# Varying a minibinder against an Oleiphilus thioesterase-domain protein

The surface this binder covers is mostly helical: one target helix mixes small and greasy side chains with charged ones, while the end of a second helix, nearby loops and a short piece of strand complete the site. The target is a putative thioesterase domain-containing protein from unclassified Oleiphilus, and the 82-residue minibinder meets it chiefly through its own helices 2 and 3.

Target sequence: MTKHFTRSQHEIASRALQDFFMLNVPLARAAEISVHSYDGEKLVFKAPLEPNINDKGTAFGGSIYVLCVSTAWGMSSIKAQELGLDGELVVAKAEIEYLRPLNEDLHAEAVSPDEESLQHFKESFERHGKAVFELDVVANNSEGKACARFRGKYALLKRK

Starting binder sequence: MTRKEFLEELLKQVKKSKSETMRMQSTSLVEIGIELFEKDPEDFTIDDLIFLIRWLVQIAYNLDKKVYKKFKKLLKEAKKQQ

Computed backbone of the complex, before any changes:
Amino acid sequence: MTKHFTRSQHEIASRALQDFFMLNVPLARAAEISVHSYDGEKLVFKAPLEPNINDKGTAFGGSIYVLCVSTAWGMSSIKAQELGLDGELVVAKAEIEYLRPLNEDLHAEAVSPDEESLQHFKESFERHGKAVFELDVVANNSEGKACARFRGKYALLKRK
Amino acid sequence: MTRKEFLEELLKQVKKSKSETMRMQSTSLVEIGIELFEKDPEDFTIDDLIFLIRWLVQIAYNLDKKVYKKFKKLLKEAKKQQ
Repeated sequence: MTKHFTRSQHEIASRALQDFFMLNVPLARAAEISVHSYDGEKLVFKAPLEPNINDKGTAFGGSIYVLCVSTAWGMSSIKAQELGLDGELVVAKAEIEYLRPLNEDLHAEAVSPDEESLQHFKESFERHGKAVFELDVVANNSEGKACARFRGKYALLKRK
Repeated sequence: MTRKEFLEELLKQVKKSKSETMRMQSTSLVEIGIELFEKDPEDFTIDDLIFLIRWLVQIAYNLDKKVYKKFKKLLKEAKKQQ
């Protein structure tokens, strides 16, 4: 079986995530989180600054966290679907480090786990009914500088 | 079934759902599948269709168990063509 995740599949995944957050996650809707892009390797979510602003004109730290945790959840969800796994995805642990003020629209980027990690994840889920991704997300400014770094642990659990 | 017939049946089943959230979330997704198929039928493969149905199965699980079961059957049927 060739791994041939097409432009069509990337578009399907992007729309599925977009609609999931808009229809099922009121906080993400309030933050106006949307999928910027997915190309099979990188997933980028975005949100405008205006609804996520603090009284100092920069992005609220809680909004940055919501964007990052959502981006990592999205990457985990996409990869589980690409691997053909059916389960409940939950965040088990998350850490964030705030590095710089962010005074513009928010972007957060997750990079796909490598092929070996994806295969291990699939085998673990098939064998034990659970598997864990560990994902990094970076919120960058327009100059490419990291404003926050996020690391999350996401568990896929077989449904009862 | 042809890929076009799968897409038509998926849309039919989504629109029958009693869950408004299921209808809104899944209709949008199936309509993108239809748009992609109509734009270039040879570029929208059986694997793309299977991928679409997997998302629909996941959506339906929590929102409409009747439609979930129908999507699972359609997924099995599509996989026979891989």

All structures and binding outcomes here are computed rather than measured. Each step makes one or more replacements in the running best, which begins as the starting binder. Replacements always refer to binder residues.

## Step 1: F44Y and Y68H

Q: The binder's loop residue F44 grazes target I12, and its Y68, in helix 4, grazes target D86. Is my colleague right that F44Y with Y68H weakens predicted binding?

A: Yes, and the pair is dropped. Y44 rests against target S8, while H68 finds no lasting partner. The shorter histidine may fall out of reach, but neither replacement is tested alone.

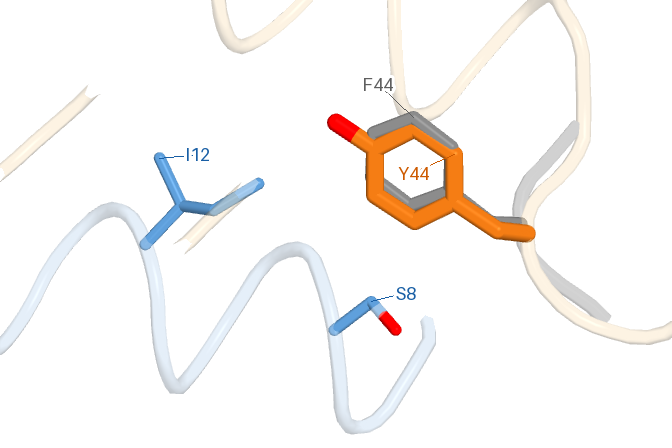
F44Y is shown with target S8 and I12, with the old side chain gray, the new one orange and target residues blue. These views use one predicted model apiece and draw its polar contacts as dashes; the text goes by what most predictions agree on, which may be fewer bonds.

## Step 2: D48H

Q: Binder D48, in helix 3, hydrogen-bonds to target T6 and Q9 and leans on T6. Does D48H leave modelled binding unchanged?

A: No, predicted binding goes down, so D48 stays. Histidine lies against target S8 and Q9 but makes neither hydrogen bond, which probably explains the loss.

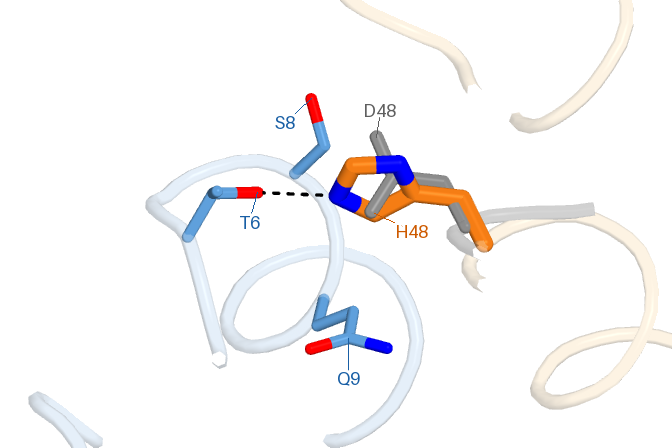
D48H is shown with target T6, S8 and Q9.

## Step 3: F51G

Q: Binder F51, in helix 3, nestles among target Q9, I12, A13, Q81 and E82. Is any binding benefit expected from F51G?

A: None. It is a predicted liability. Glycine holds none of these contacts, and binder W55 loses target L17. Removing the ring likely leaves a gap between the two target helices, and glycine may also loosen the binder's helix.

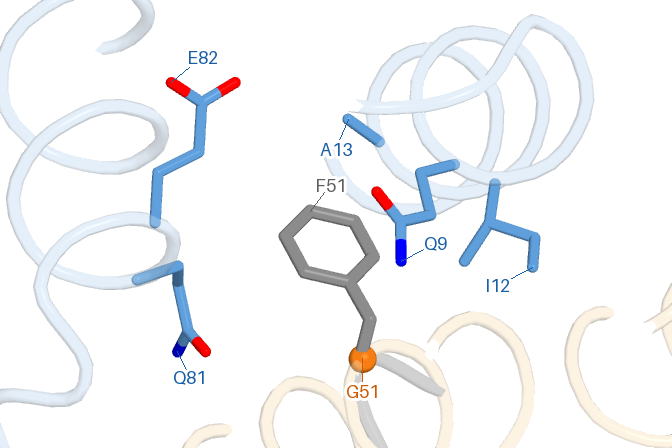
F51G is shown with target Q9, I12, A13, Q81 and E82.

## Step 4: Q58S

Q: Binder Q58, in helix 3, hydrogen-bonds to target Q81. My colleague expects Q58S to bind more poorly than the running best. Do you agree?

A: No, it is predicted to bind more strongly and becomes the running best. Serine keeps the bond to target Q81, and binder Y68 gains one to target D86. The shorter side chain may let this end of the binder settle closer.

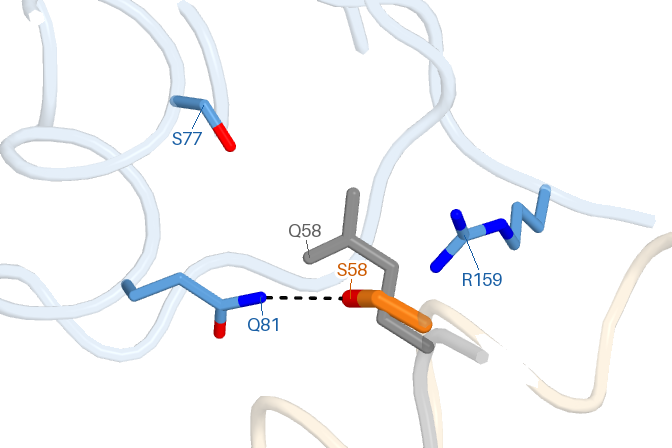
Q58S is shown with target S77, Q81 and R159.

## Step 5: F44Y and L52Y

Q: Target I12 is brushed by the binder's loop residue F44 and pressed by its helix 3 residue L52. Do F44Y and L52Y leave predicted binding as it is?

A: No, it falls sharply, and both are discarded. Y52 still meets target I12 and Y44 grazes target S8, but binder L36 loses both those partners and binder S28 loses its bond to target R15. The bulkier Y52 may wedge helix 2 away, though the pairing leaves the blame uncertain.

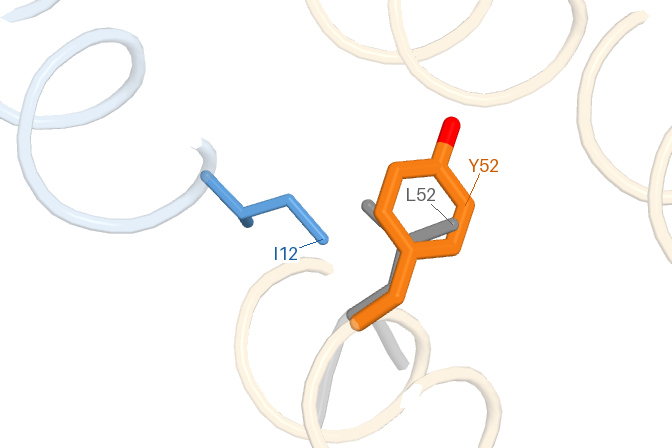
L52Y is shown with target I12.

## Step 6: S28N

Q: Binder S28, in helix 2, hydrogen-bonds to target R15 and D19. Any predicted benefit from S28N?

A: No benefit and no real harm are predicted, so serine stays. Asparagine bonds only to target D19, and binder L29 slips off target R15. The position seems to tolerate either small polar residue, perhaps because both reach target D19.

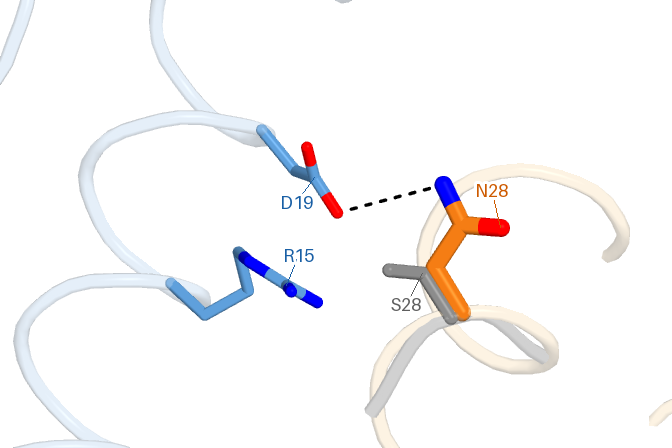
S28N is shown with target R15 and D19.

## Step 7: Y61E

Q: Binder Y61, in helix 3, lies against target R159. Is it true, as my colleague thinks, that Y61E lowers predicted affinity?

A: Yes, by a large margin, so Y61 stays. Glutamate keeps that contact and forms a salt bridge with target R159, but sits near the negative target D86. Hydrogen bonds from binder N62 to target E88 and binder Y68 to target D86 disappear. Repulsion from this acidic patch probably outweighs the salt bridge.

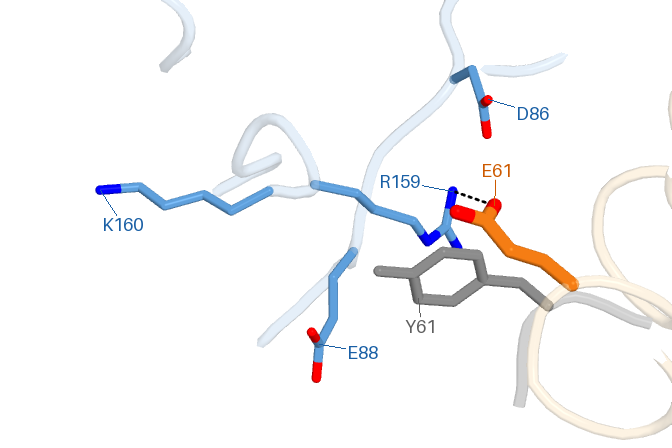
Y61E is shown with target D86, E88, R159 and K160.

## Step 8: S26G and D43G

Q: Binder S26, in helix 2, has no lasting target contact, and binder D43, in a loop, only skims target S8. Do S26G and D43G leave modelled binding unchanged?

A: No, predicted binding goes up, and both join the running best. Neither glycine holds on to the target, and binder L29 loses target R15. The contacts do not explain the gain.

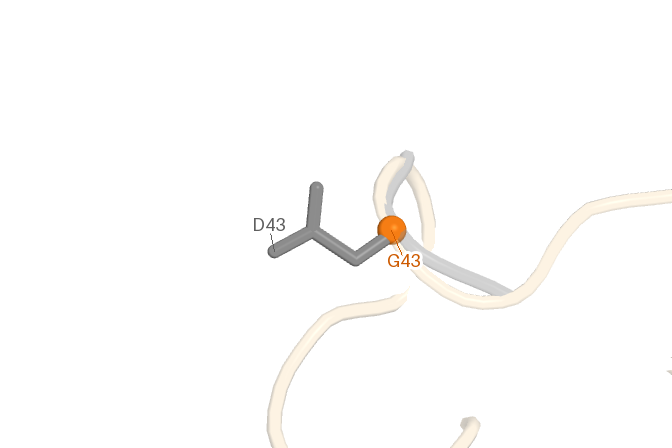
D43G is shown with no target residue close enough to draw.

## Step 9: D48N and F51I

Q: In binder helix 3, D48 bonds to target T6 and Q9, and F51 spans the two target helices. Is any benefit expected from D48N with F51I?

A: None, the pair is a predicted liability. N48 keeps both bonds, but I51 reaches only target F5 and Q9, and binder S58 loses its bond to target Q81. The missing ring is a plausible cause, although the lost charge could also matter.

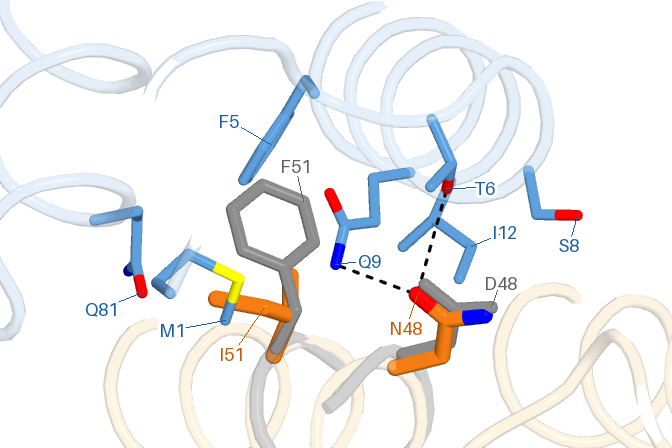
F51I and D48N are shown with target residues including F5, T6, Q9, I12 and Q81.

## Step 10: T21K and L36R

Q: In binder helix 2, T21 lightly touches target L23 and N24, while L36 rests on target S8 and I12. My colleague expects T21K with L36R to weaken binding. What is your opinion?

A: Predicted binding is stronger instead, and both are carried forward. K21 hydrogen-bonds to the backbone of target L23, while R36 lies along target R7 and S8 and forms a salt bridge with target E11. Binder L29 and I32 gain contact with target I12, and L29 regains target R15. Polar anchors at both ends may seat the helix better, though their separate shares are unknown.

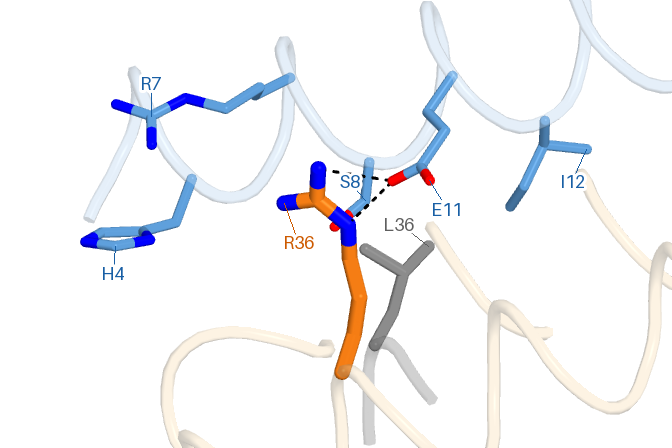
L36R is shown with target H4, R7, S8, E11 and I12.

## Step 11: D48N and F51P

Q: Binder D48 now only brushes target S8, Q9 and I12, while binder F51 still bridges the target helices. Is predicted binding the same after D48N and F51P?

A: No, it drops. N48 grazes target T6 and Q9, and P51 retains only target Q9. Binder R54 gains contact with target Q81, but binder L29 and I32 lose target I12, and I32 also loses target E11. Proline removes the ring and may distort helix 3, a likely but unisolated cause.

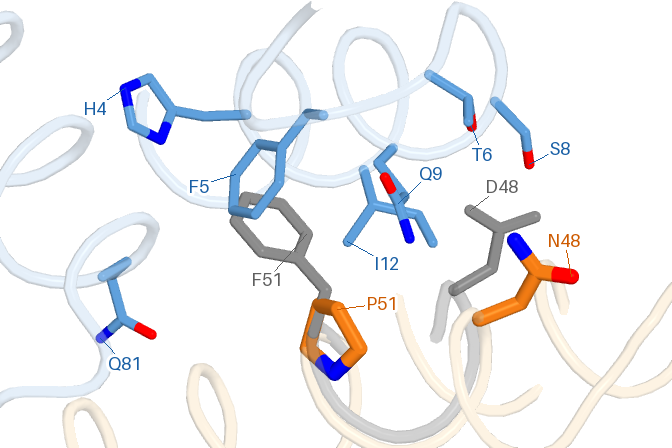
F51P and D48N are shown with target residues including T6, S8, Q9, I12 and Q81.

## Step 12: R36N and F51Y

Q: Binder R36 touches target R7 and S8 and pairs with target E11, and binder F51 sits between the target helices. Any modelled benefit from R36N with F51Y?

A: Predicted binding is about the same, so the running best stands. Y51 keeps the phenylalanine's partners and N36 hydrogen-bonds to target S8 and E11, though binder I32 loses target I12. Each may preserve its predecessor's role, or opposing effects may cancel.

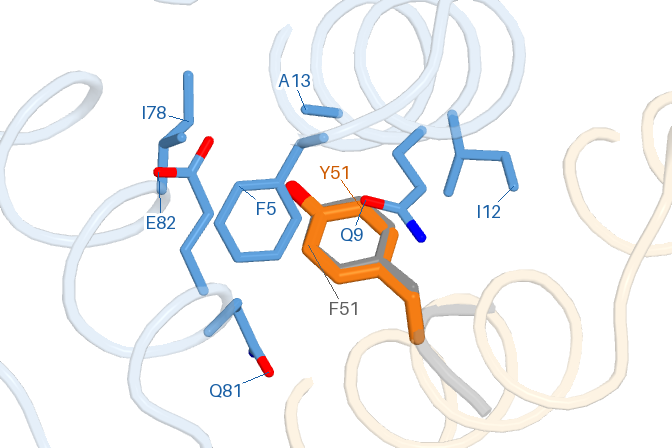
F51Y is shown with target F5, Q9, I12, A13, I78, Q81 and E82.

## Step 13: T45Y and W55N

Q: The binder's loop residue T45 has no regular partner, whereas its W55, in helix 3, covers target I12, A13, A16, L17, S77, I78 and Q81. Is my colleague right to expect poorer binding from T45Y with W55N?

A: Yes, predicted binding is weaker. Y45 stays unengaged, N55 merely skims target I12, A16 and Q81, and binder R54 loses its bond to the backbone of target Q81. A small polar amide probably cannot fill the largely greasy hollow that tryptophan occupies, although W55N is not tested alone.

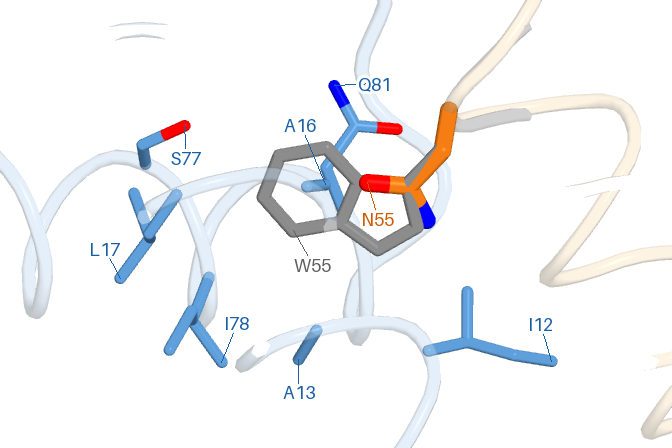
W55N is shown with target I12, A13, A16, L17, S77, I78 and Q81.

## Step 14: L52R

Q: Binder L52, in helix 3, presses on target I12. Does L52R leave computed binding unchanged?

A: No, predicted binding falls steeply. Arginine reaches target A16 and forms a salt bridge with target D19, but approaches the positive target R15. Binder F51 gains target F5, yet binder S28 and L29 lose target R15, and L29 also loses target I12. As with tyrosine in step 5, a larger side chain seems to unseat helix 2, here with repulsion added.

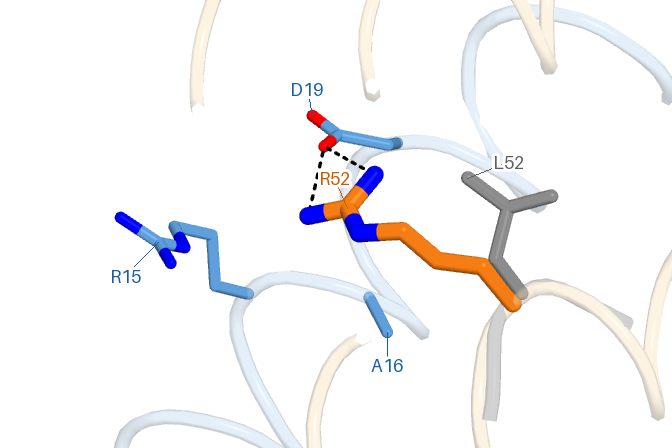
L52R is shown with target R15, A16 and D19, with the old binder laid onto the new pose.

## Step 15: D48H and K72R

Q: Binder D48 lightly meets target S8, Q9 and I12, and binder K72, in helix 4, grazes target D86. Is any benefit predicted from D48H with K72R?

A: None, the pair costs predicted affinity. H48 skims target T6, S8 and Q9, and R72 still just grazes target D86. Binder I32 loses target I12, and binder R36 loses target S8. Histidine is the likelier cause, since it fares poorly alone in step 2.

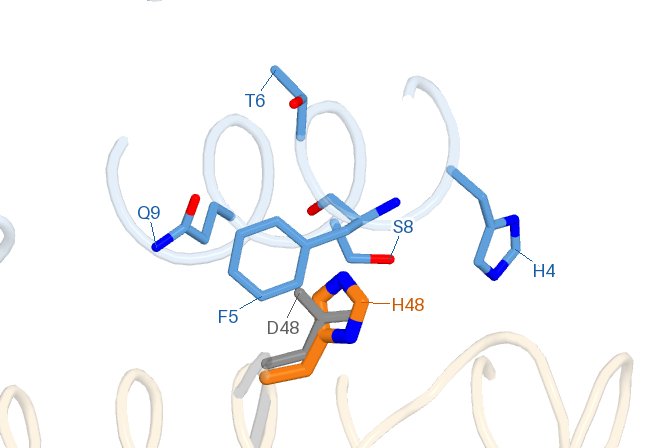
D48H is shown with target H4, F5, T6, S8 and Q9.

## Step 16: I32R and D48A

Q: Binder I32, in helix 2, rests on target E11, I12 and R15, while binder D48 brushes target S8, Q9 and I12. My colleague thinks I32R with D48A reduces predicted binding. Is that so?

A: Yes, your colleague is right. Of those partners, R32 keeps only the like-charged target R15, and A48 leans on target Q9. Binder S28, R36 and F51 gain contacts, but binder K21 loses its bond to target L23 and binder W55 loses target I12. Trading greasy contact for repulsion probably hurts, and losing the aspartate may too.

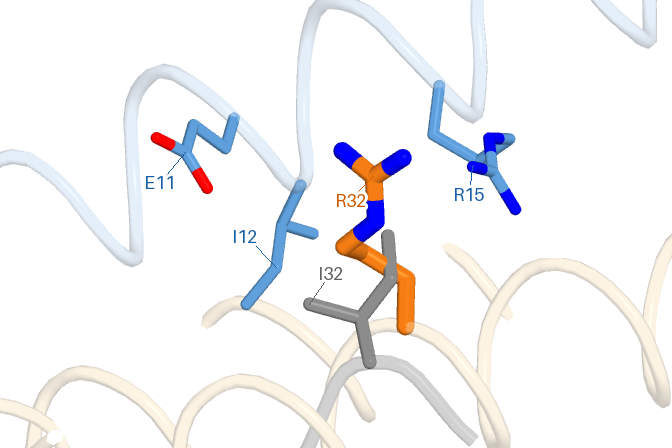
I32R is shown with target E11, I12 and R15.

## Step 17: R36V and D47L

Q: Binder R36 engages target R7, S8 and E11, and binder D47, in helix 3, just reaches target Q9. Do R36V and D47L leave predicted binding unchanged?

A: No, it goes down. V36 only grazes target S8, L47 stays at the edge of target Q9, and binder Y61 loses target E88. Unlike arginine or asparagine, valine cannot bond to target E11, which may explain the drop, though D47L could contribute.

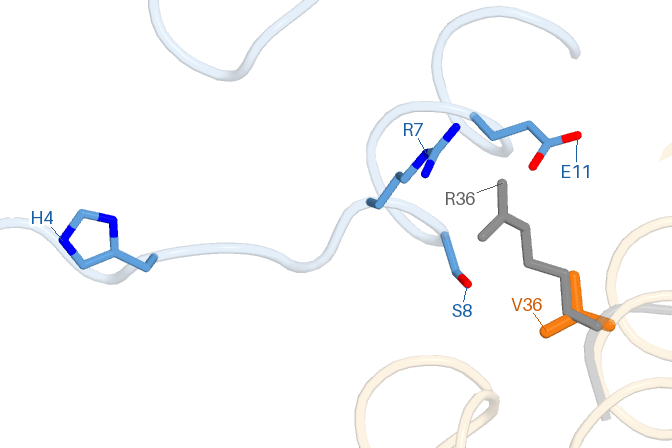
R36V is shown with target H4, R7, S8 and E11.

## The resulting design

The overall best is the design from step 10, carrying T21K, S26G, L36R, D43G and Q58S. It is predicted to bind far better than the start, and its interface is modelled with confidence.

Its sequence: MTRKEFLEELLKQVKKSKSEKMRMQGTSLVEIGIERFEKDPEGFTIDDLIFLIRWLVSIAYNLDKKVYKKFKKLLKEAKKQQ

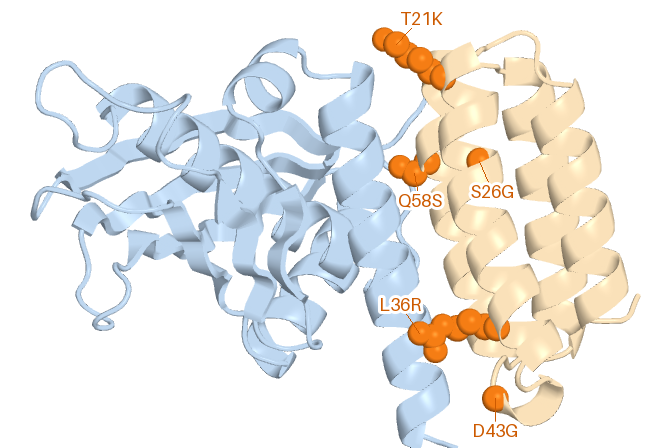
The whole final complex is shown with the target pale blue, the binder pale orange and side chains that differ from the start as orange spheres.

## What this target wants from a binder

The predictions favor a hydrophobic core on binder helix 3. Tryptophan at 55 and an aromatic ring at 51 bridge the two target helices, with tyrosine apparently tolerated in place of phenylalanine. Leucine at 52 joins binder L29 and I32 around target I12.

Around this core they favor polar partners. On binder helix 2, these are a small hydrogen-bonding residue at 28 for target D19, and the jointly introduced K21 and R36 for the backbone of target L23 and the charge of target E11. Elsewhere on the binder, they favor aspartate at 48, serine at 58 for target Q81 and R159, and tyrosine at 61 against target E88 and R159. Binder N62 and Y68 bond to target E88 and D86, respectively. The glycines at 26 and 43 help as a pair, for no evident reason.

The predictions disfavor removing the rings at binder positions 51 and 55, enlarging 52, or placing histidine at 48. They also disfavor positive charge beside target R15 and negative charge beside target D86, even when the new side chain gains a salt bridge.